# Substitutions in a minibinder against ribosome-binding factor A

A phenylalanine, set beside a leucine and an isoleucine on a highly charged helix, distinguished the binding site on ribosome-binding factor A from *Sulfurimonas* sp. The binder was a helical miniprotein of 94 residues. All structures were modelled, and every effect on binding was judged from how a structure predictor rated the interface, without measurement.

Target sequence: MTEAQIKLKRTESVLLELVPKALGQMNDKRLHELDILEVKCSRGKSDAKVYINPHQLKEQEKRDYLKLLRKARPIVETFCLKDQGWYRCPTFTFEFDEQLEKSKNIDDLFSKIAKRNKDEEEA

Starting binder: ETPRERAIRVIRRLSKEQKKQLLLLFEVVAEDPSFIPKSKGRARSLVKQFWRRQGFGKEPKASSQESLNLLGDALFEAANNKEALAAYRAAFEQ

The predicted pose of the binder on its target:
């Protein structure tokens, strides 16, 4: 892994902490509920893509959240700049991770836990 | 205070039912590599999804987003480290 890749991963890790914190301090309570899954920075750190858990939201609800996030973006960017003392913050883009919503793997996991609970009750 | 110690403090504040269910999640994930979250952020999301599925929706002051993130980080650590799993198991069983 190159030095540039290491710095990029550090920035992504920092933003994974800061983005939820910034959103959680805003007045709009709906922004407090968002699960930030990953932050992927472009090479050179000009852009950062923020992936969000779709959480069974309907398409209209996703559009409404993206509208809120676009309005919140300058505030999130300013929060990150102030916290880190950076000269420049990446431009944030917010996306819902549609692959996560369709994952059978999570359903299988929760089913396995439910079965273990049932087995303990019968024992 | 280490991140593990902070997570253990959160665990100690959980109800008996919350401790029982989260321990099952930790154990099942640690037992089967196919369930191991691929990143810390995804582990945090997994804990939050599980929390909601269990109906633990009321947030006491200590179980805010920060507390759930600490539990997700603990899950991620425990899934990849048997010594960490043992430490968290001890906390869940108190």
């Amino acid at each position: 892994m190159t030095e540039a890749q290491i710095k990029l991963k550090r920035t992504e890790s920092v933003l994974l902490e800061l983005v939820p914190k910034a959103l959680g301090q805003m007045n709009d309570k709906r922004l407090h509920e968002l699960d930030i899954l990953e932050v992927k920075c472009s090479r050179g750190k000009s852009d950062a893509k923020v992936y969000i858990n779709p959480h069974q939201l309907k398409e209209q609800e996703k559009r409404d959240y993206l509208k809120l996030l676009r309005k919140a973006r300058p505030i999130v960017e300013t929060f990150c700049l102030k916290d880190q003392g950076w000269y420049r913050c990446p431009t944030f883009t917010f996306e819902f991770d549609e692959q996560l919503e369709k994952s059978k793997n999570i359903d299988d996991l929760f089913s396995k836990i439910a079965k273990r609970n049932k087995d303990e009750e019968e024992a | 205070e280490t991140p593990r110690e902070r997570a253990i403090r959160v665990i100690r504040r959980l109800s008996k039912e919350q401790k029982k269910q989260l321990l099952l999640l930790f154990e099942v994930v640690a037992e089967d590599p196919s369930f191991i979250p691929k990143s810390k952020g995804r582990a945090r999301s997994l804990v939050k999804q599980f929390w909601r599925r269990q109906g633990f929706g009321k947030e006491p002051k200590a179980s805010s987003q920060e507390s759930l993130n600490l539990l997700g980080d603990a899950l991620f650590e425990a899934a990849n480290n048997k010594e960490a799993l043992a430490a968290y198991r001890a906390a869940f069983e108190q």

Binder helices 2 and 3 and the loop between them covered target L109, F110 and I113. Helix 3 also reached an acidic region formed by target E17, D35, E38 and D97. Each mutant was compared with the parent sequence, meaning the best design at that point, and all substitutions were in the binder.

## 1. R42F

R42F, in helix 3, was predicted to be harmless. The arginine had formed salt bridges with target E38 and D97, whereas the phenylalanine lay against target L37, E38 and L100. Nonpolar contact may have compensated for the lost charge pairing. The parent sequence was retained.

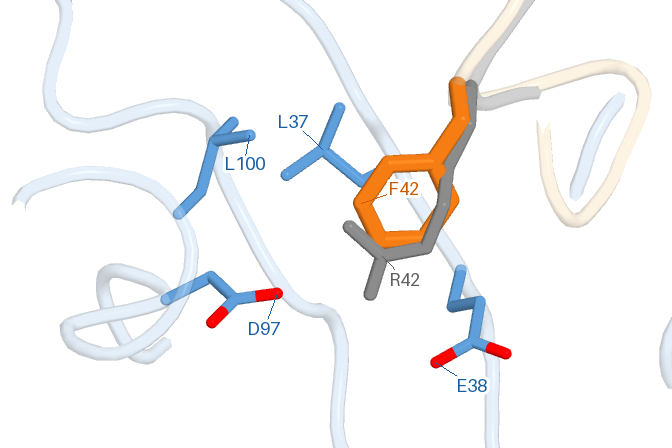
R42F beside target L37, E38, D97 and L100, with the old side chain gray, the new one orange and target residues blue. These views use one predicted model apiece and draw its polar contacts as dashes; a bond that most other predictions lack is treated as absent in the text.

## 2. L25V/L46V

L25V/L46V brought no clear predicted change and was not kept. In helix 2, V25 still met target I113 but no longer reached L109. In helix 3, position 46 exchanged target L109 and F110 for I106. Binder V28 also lost target I113, so this hydrophobic patch appeared to tolerate some rearrangement.

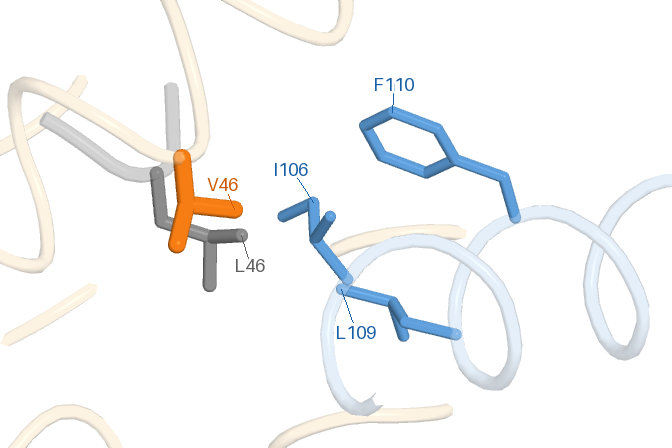
L46V with target I106, L109 and F110.

## 3. V28T/F50L

The V28T/F50L mutant was superior by the score and became the parent sequence. Threonine, shaped like valine but bearing a hydroxyl, preserved the helix 2 contacts with target L109, K112 and I113 and added a hydrogen bond to R116. In helix 3, the smaller L50 kept target F110 but gave up I113.

Elsewhere, binder K20 gained a hydrogen bond to target N117 and a salt bridge with E121. Binder L24 moved from target R116 to N117, and binder L46 lost target F110. The new polar contacts plausibly helped, but neither substitution was tested alone.

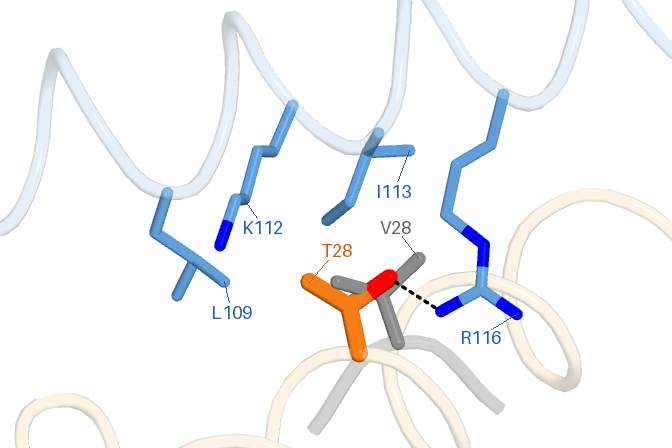
V28T with target L109, K112, I113 and R116.

## 4. R42K

R42K gave a predicted loss and was discarded. The arginine had rested on target L37 while pairing with E38 and D97, but the lysine only grazed L37 and D97. Since phenylalanine had been tolerated earlier, this helix 3 position probably depended more on substantial contact than on positive charge alone.

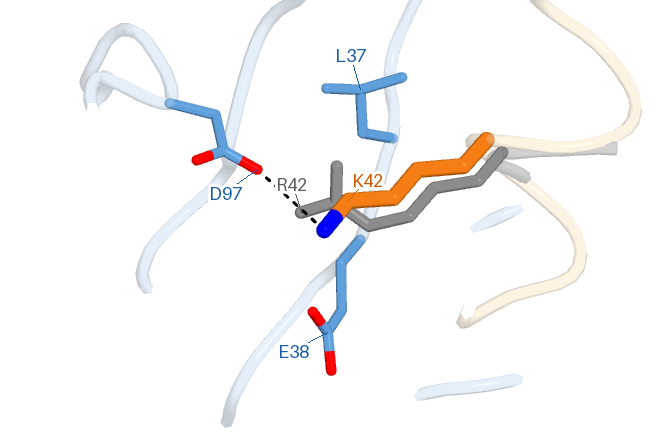
R42K with target L37, E38 and D97.

## 5. K20G/L46E

K20G/L46E was predicted to be harmful and was dropped. Glycine removed the links from helix 2 to target N117 and E121. E46 touched target L109, as the leucine had, and also I106, placing a carboxylate against nonpolar side chains. The lost links, glycine's low helix propensity or partial burial of that charge could each have contributed.

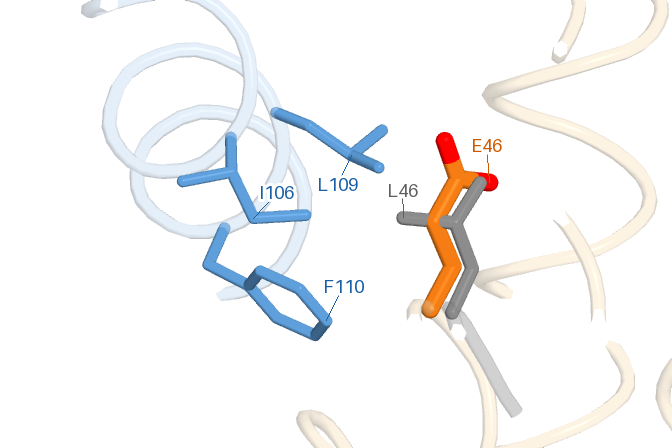
L46E with target I106, L109 and F110.

## 6. F35Y

F35Y, in the loop after helix 2, was about level with the parent sequence and was not adopted. Tyrosine retained the ring's contacts with target N105, D108 and L109 and added K112, while binder L46 picked up target I106. Either aromatic residue seemed to fit, and the extra contacts brought no predicted advantage.

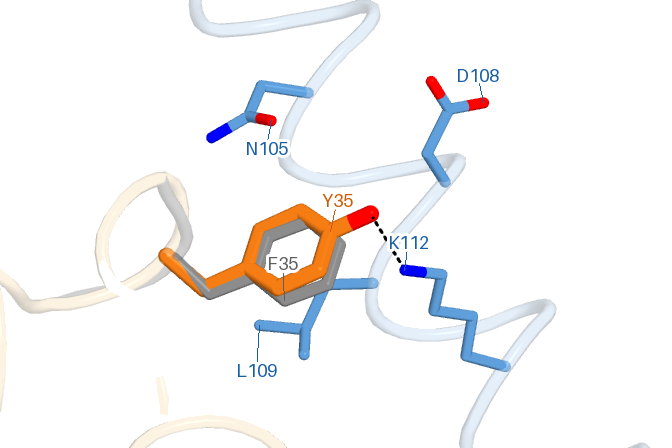
F35Y with target N105, D108, L109 and K112.

## 7. E27S

E27S was predicted to be harmless, and the parent sequence stood. The helix 2 glutamate had formed a salt bridge with target R116, which serine scarcely reached. That bridge appeared dispensable, perhaps because binder T28 and E31 also engaged the same arginine.

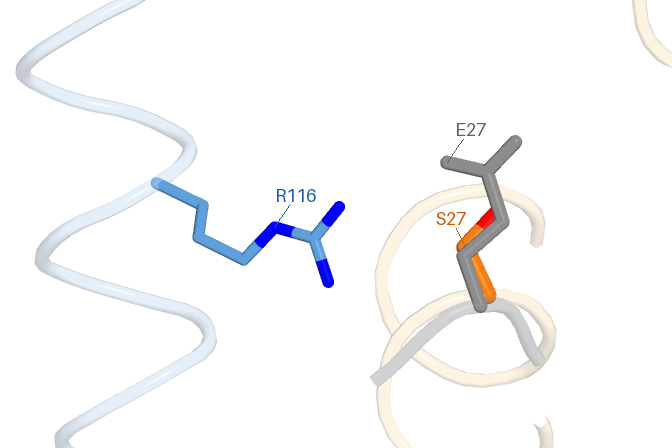
E27S with target R116.

## 8. E27F

E27F produced a large predicted loss and was rejected. The substitution removed the carboxylate that had paired with target R116, and the mutant could not be placed reliably on the target, so its contacts offered no explanation. Given the tolerance of serine, the bulky nonpolar ring was a likelier cause than the missing charge.

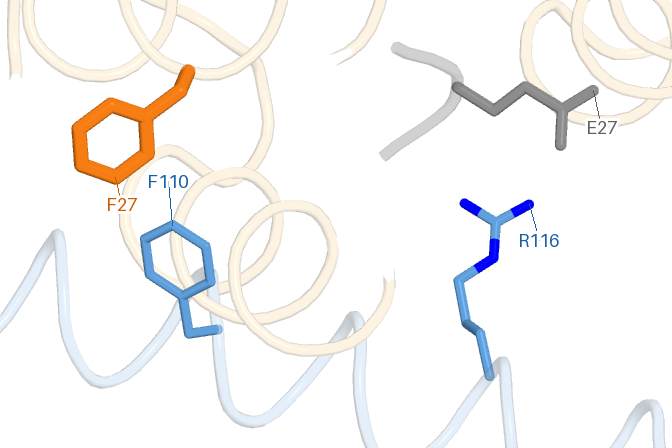
E27F superimposed on the parent's pose, with target F110 and R116.

## 9. S39T

S39T yielded a predicted gain and was carried forward. In the loop before helix 3, serine had only brushed target L37 and E38. Threonine hydrogen-bonded to the L37 backbone and sat against E38. Its added methyl group may have oriented the hydroxyl toward this target strand while supplying some packing.

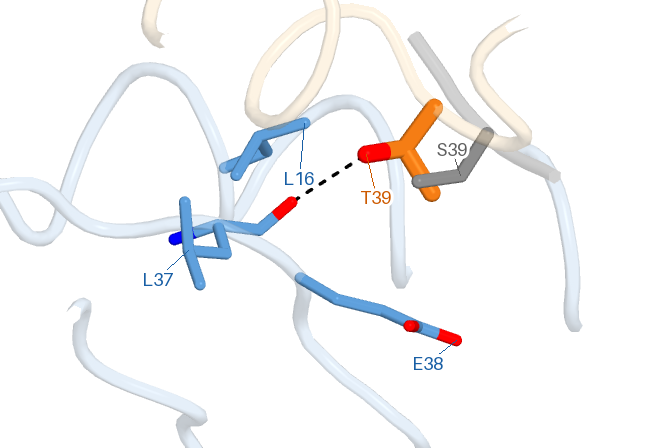
S39T with target L16, L37 and E38.

## 10. K20A/R44Y

K20A/R44Y was far inferior by the score and was set aside. Alanine lost the lysine's bonds to target N117 and E121, and tyrosine in helix 3 lost the arginine's salt bridge with target E17. Neither found a stable partner, and binder R52 no longer lay against target H55. Both mutants lacking K20 had fared poorly, but each carried a second substitution, leaving the lysine's share unresolved.

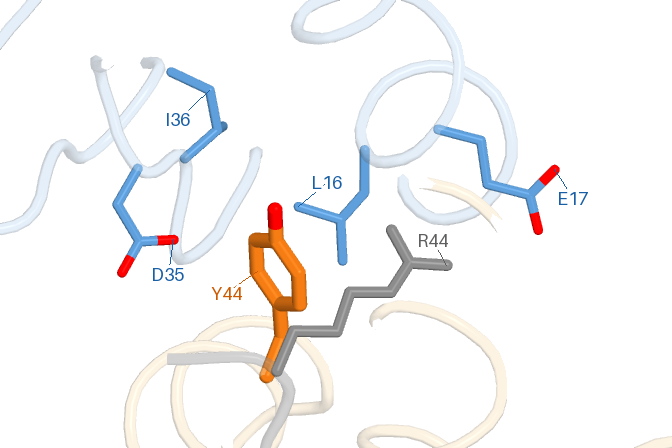
R44Y with target L16, E17, D35 and I36.

## 11. E27L/S45N

E27L/S45N was predicted to be very harmful and was not kept. Leucine replaced the salt bridge to target R116 with a marginal contact. In helix 3, asparagine preserved serine's hydrogen bond to target N53 and also met L37. Binder R42 lost its packing with target L37, as did binder R52 with target H55. Crowding at position 45 or a nonpolar group at position 27 might have been responsible.

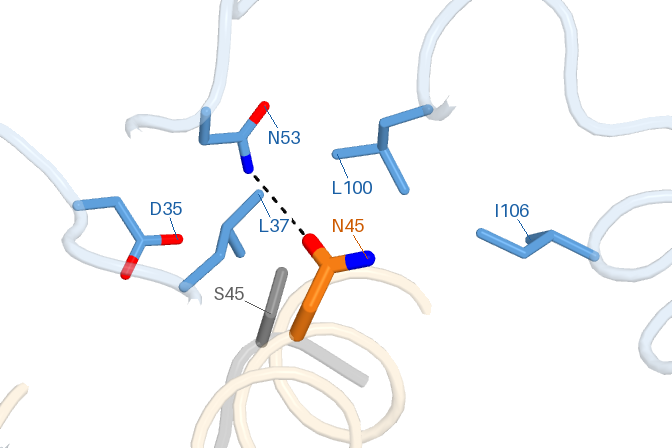
S45N with target D35, L37, N53, L100 and I106.

## 12. G41Y

A large predicted loss followed G41Y, which was discarded. The helix 3 glycine had lain just within reach of target L16, I36 and L37. Tyrosine pressed against L16 and L37 and hydrogen-bonded to target E17, but binder T39 lost its hold on target L37 and E38. Binder D73 also ceased to lie near target E17. The ring probably wedged apart surfaces that glycine had allowed to approach closely.

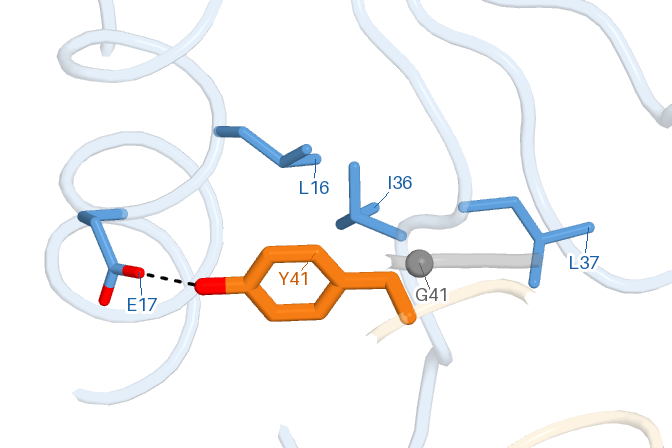
G41Y with target L16, E17, I36 and L37.

## 13. E27Y/R52H

The E27Y/R52H mutant was much inferior by the score and was rejected. Position 27 lost its salt bridge with target R116, position 52 in helix 3 lost target H55, and neither made a lasting new contact. The binder shifted, separating its K20 from target E121 and its L24 and T28 from target I113. The result fitted an intolerance of bulky hydrophobic residues at position 27, although R52H may also have mattered.

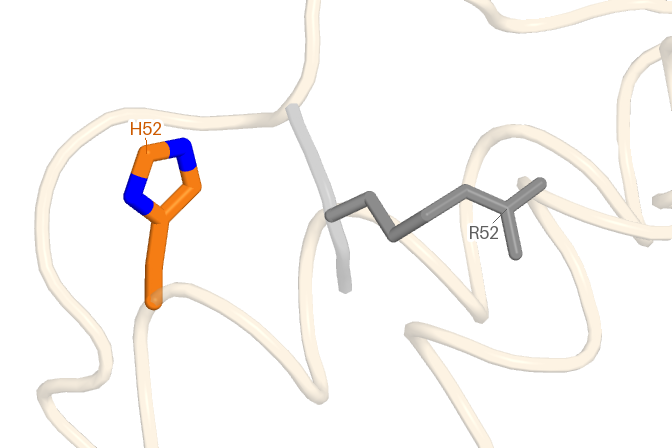
R52H with the old binder superimposed on the new pose and no target residue near enough to draw.

## 14. D73Y

D73Y, in helix 4, was predicted to be helpful and entered the parent sequence. The aspartate had sat close to the likewise negative target E17, whereas tyrosine made no persistent target contact. Binder K40 gained a hydrogen bond to target S13, and binder R44 traded its salt bridge with target E17 for hydrogen bonds to the backbone of target L16 and I36. The benefit therefore seemed indirect, arising from relieved repulsion or the resettling of helix 3 side chains.

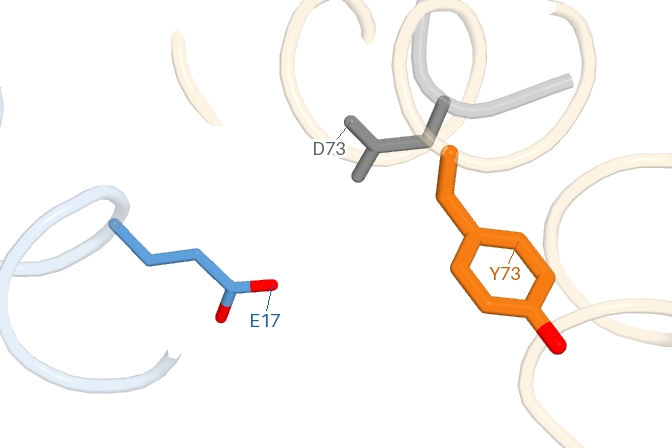
D73Y with target E17.

## 15. L25H/T28I

L25H/T28I, both in helix 2, caused a large predicted loss and was dropped. Histidine kept target I113 but lost L109. Isoleucine touched the same target residues as threonine but could not hydrogen-bond to R116. Binder K20 and L24 lost target N117, and binder K40 lost target S13, although K20 gained a salt bridge with target E120. A polar ring on the hydrophobic patch and the missing hydroxyl were both plausible causes.

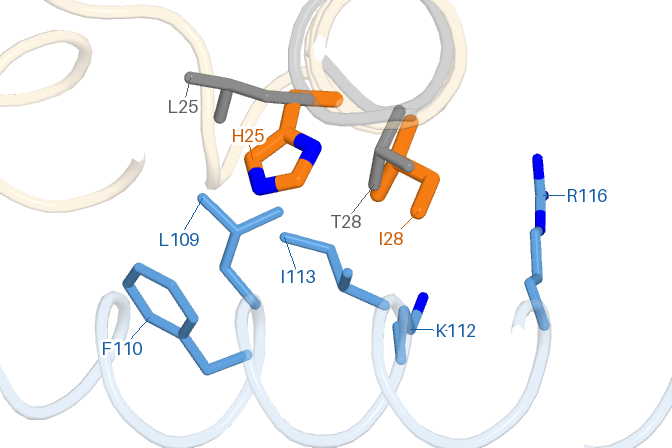
T28I and L25H with target L109, F110, K112, I113 and R116.

## 16. S45G

S45G was predicted to be strongly harmful and was not adopted. In this parent sequence the serine hydrogen-bonded to target D35, while glycine made only glancing contact with D35 and N53. Binder R44 replaced binder K48 as the salt-bridge partner of D35 and lost its bond to the target L16 backbone. Binder K40 lost target S13, and binder L24 gained target R116. Serine may have organized this polar network, and glycine may also have loosened helix 3.

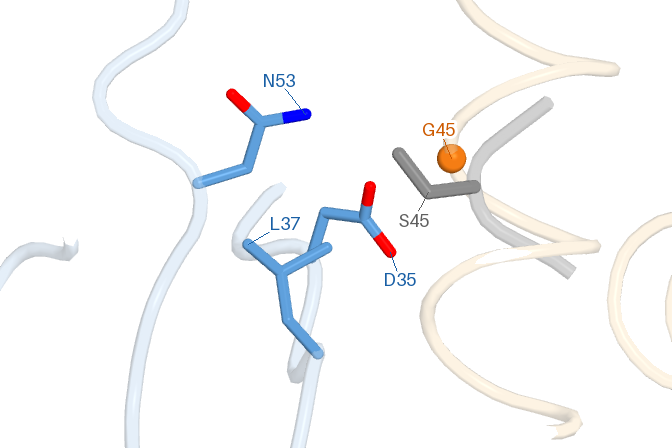
S45G with target D35, L37 and N53.

## 17. R44I/Q49S

R44I/Q49S, both in helix 3, was inferior by the score, leaving the parent sequence in place. Isoleucine lost the arginine's packing and backbone hydrogen bonds around target L16 and I36, whereas S49 still touched target F110. Hydrogen bonds from binder K40, R42 and S45 to target S13, L37 and D35, respectively, also disappeared. These changes pointed toward R44I, but its effect was not isolated.

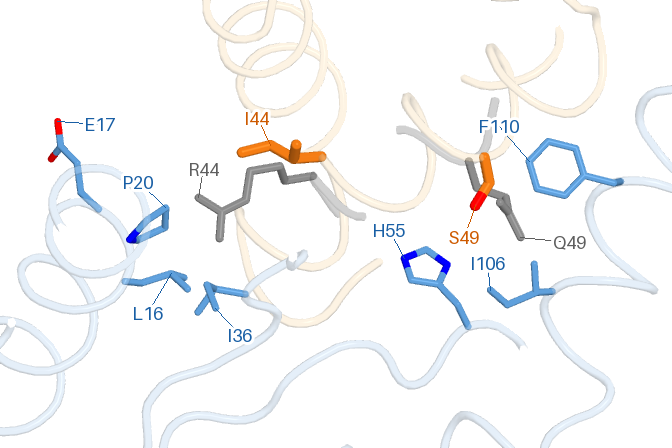
R44I and Q49S with target L16, E17, P20, I36, H55, I106 and F110.

## The final design and what the predictions favored

The best design was mutant 14, carrying V28T/S39T/F50L/D73Y. It was far superior to the starting binder by the score, and its interface was predicted with confidence.

Final binder: ETPRERAIRVIRRLSKEQKKQLLLLFETVAEDPSFIPKTKGRARSLVKQLWRRQGFGKEPKASSQESLNLLGYALFEAANNKEALAAYRAAFEQ

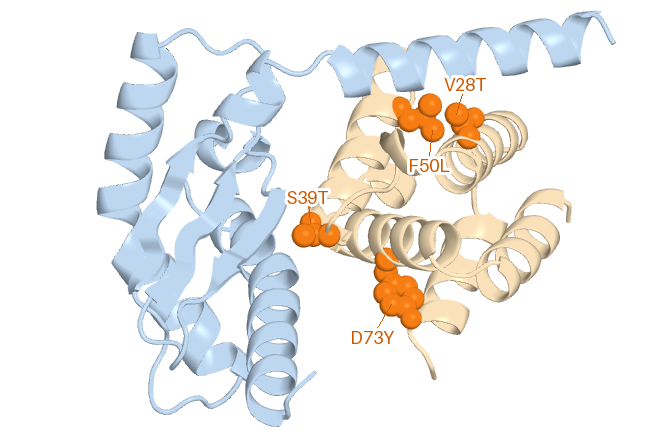
The final complex, with the target pale blue, the binder pale orange and side chains that differ from the start as orange spheres.

Over target L109, F110 and I113, the predictions favored a nonpolar surface, supplied by binder L25, V29, L46, L50 and an aromatic residue at position 35. Polar partners bordered it, with binder T28 and E31 meeting target R116, binder D32 meeting target K112, and binder K20 meeting target N117 and E121.

Near the target strand and its acidic surroundings, they favored a close fit through binder T39, G41 and S45. Long basic side chains accompanied these, with binder R42 reaching target E38 and D97, binder R44 the target backbone, and binder K48 target D35.

The predictions disfavored bulky hydrophobic residues at binder positions 27 and 41, lysine at 42, glycine at 45 and, by inference, a negative charge at 73 beside target E17.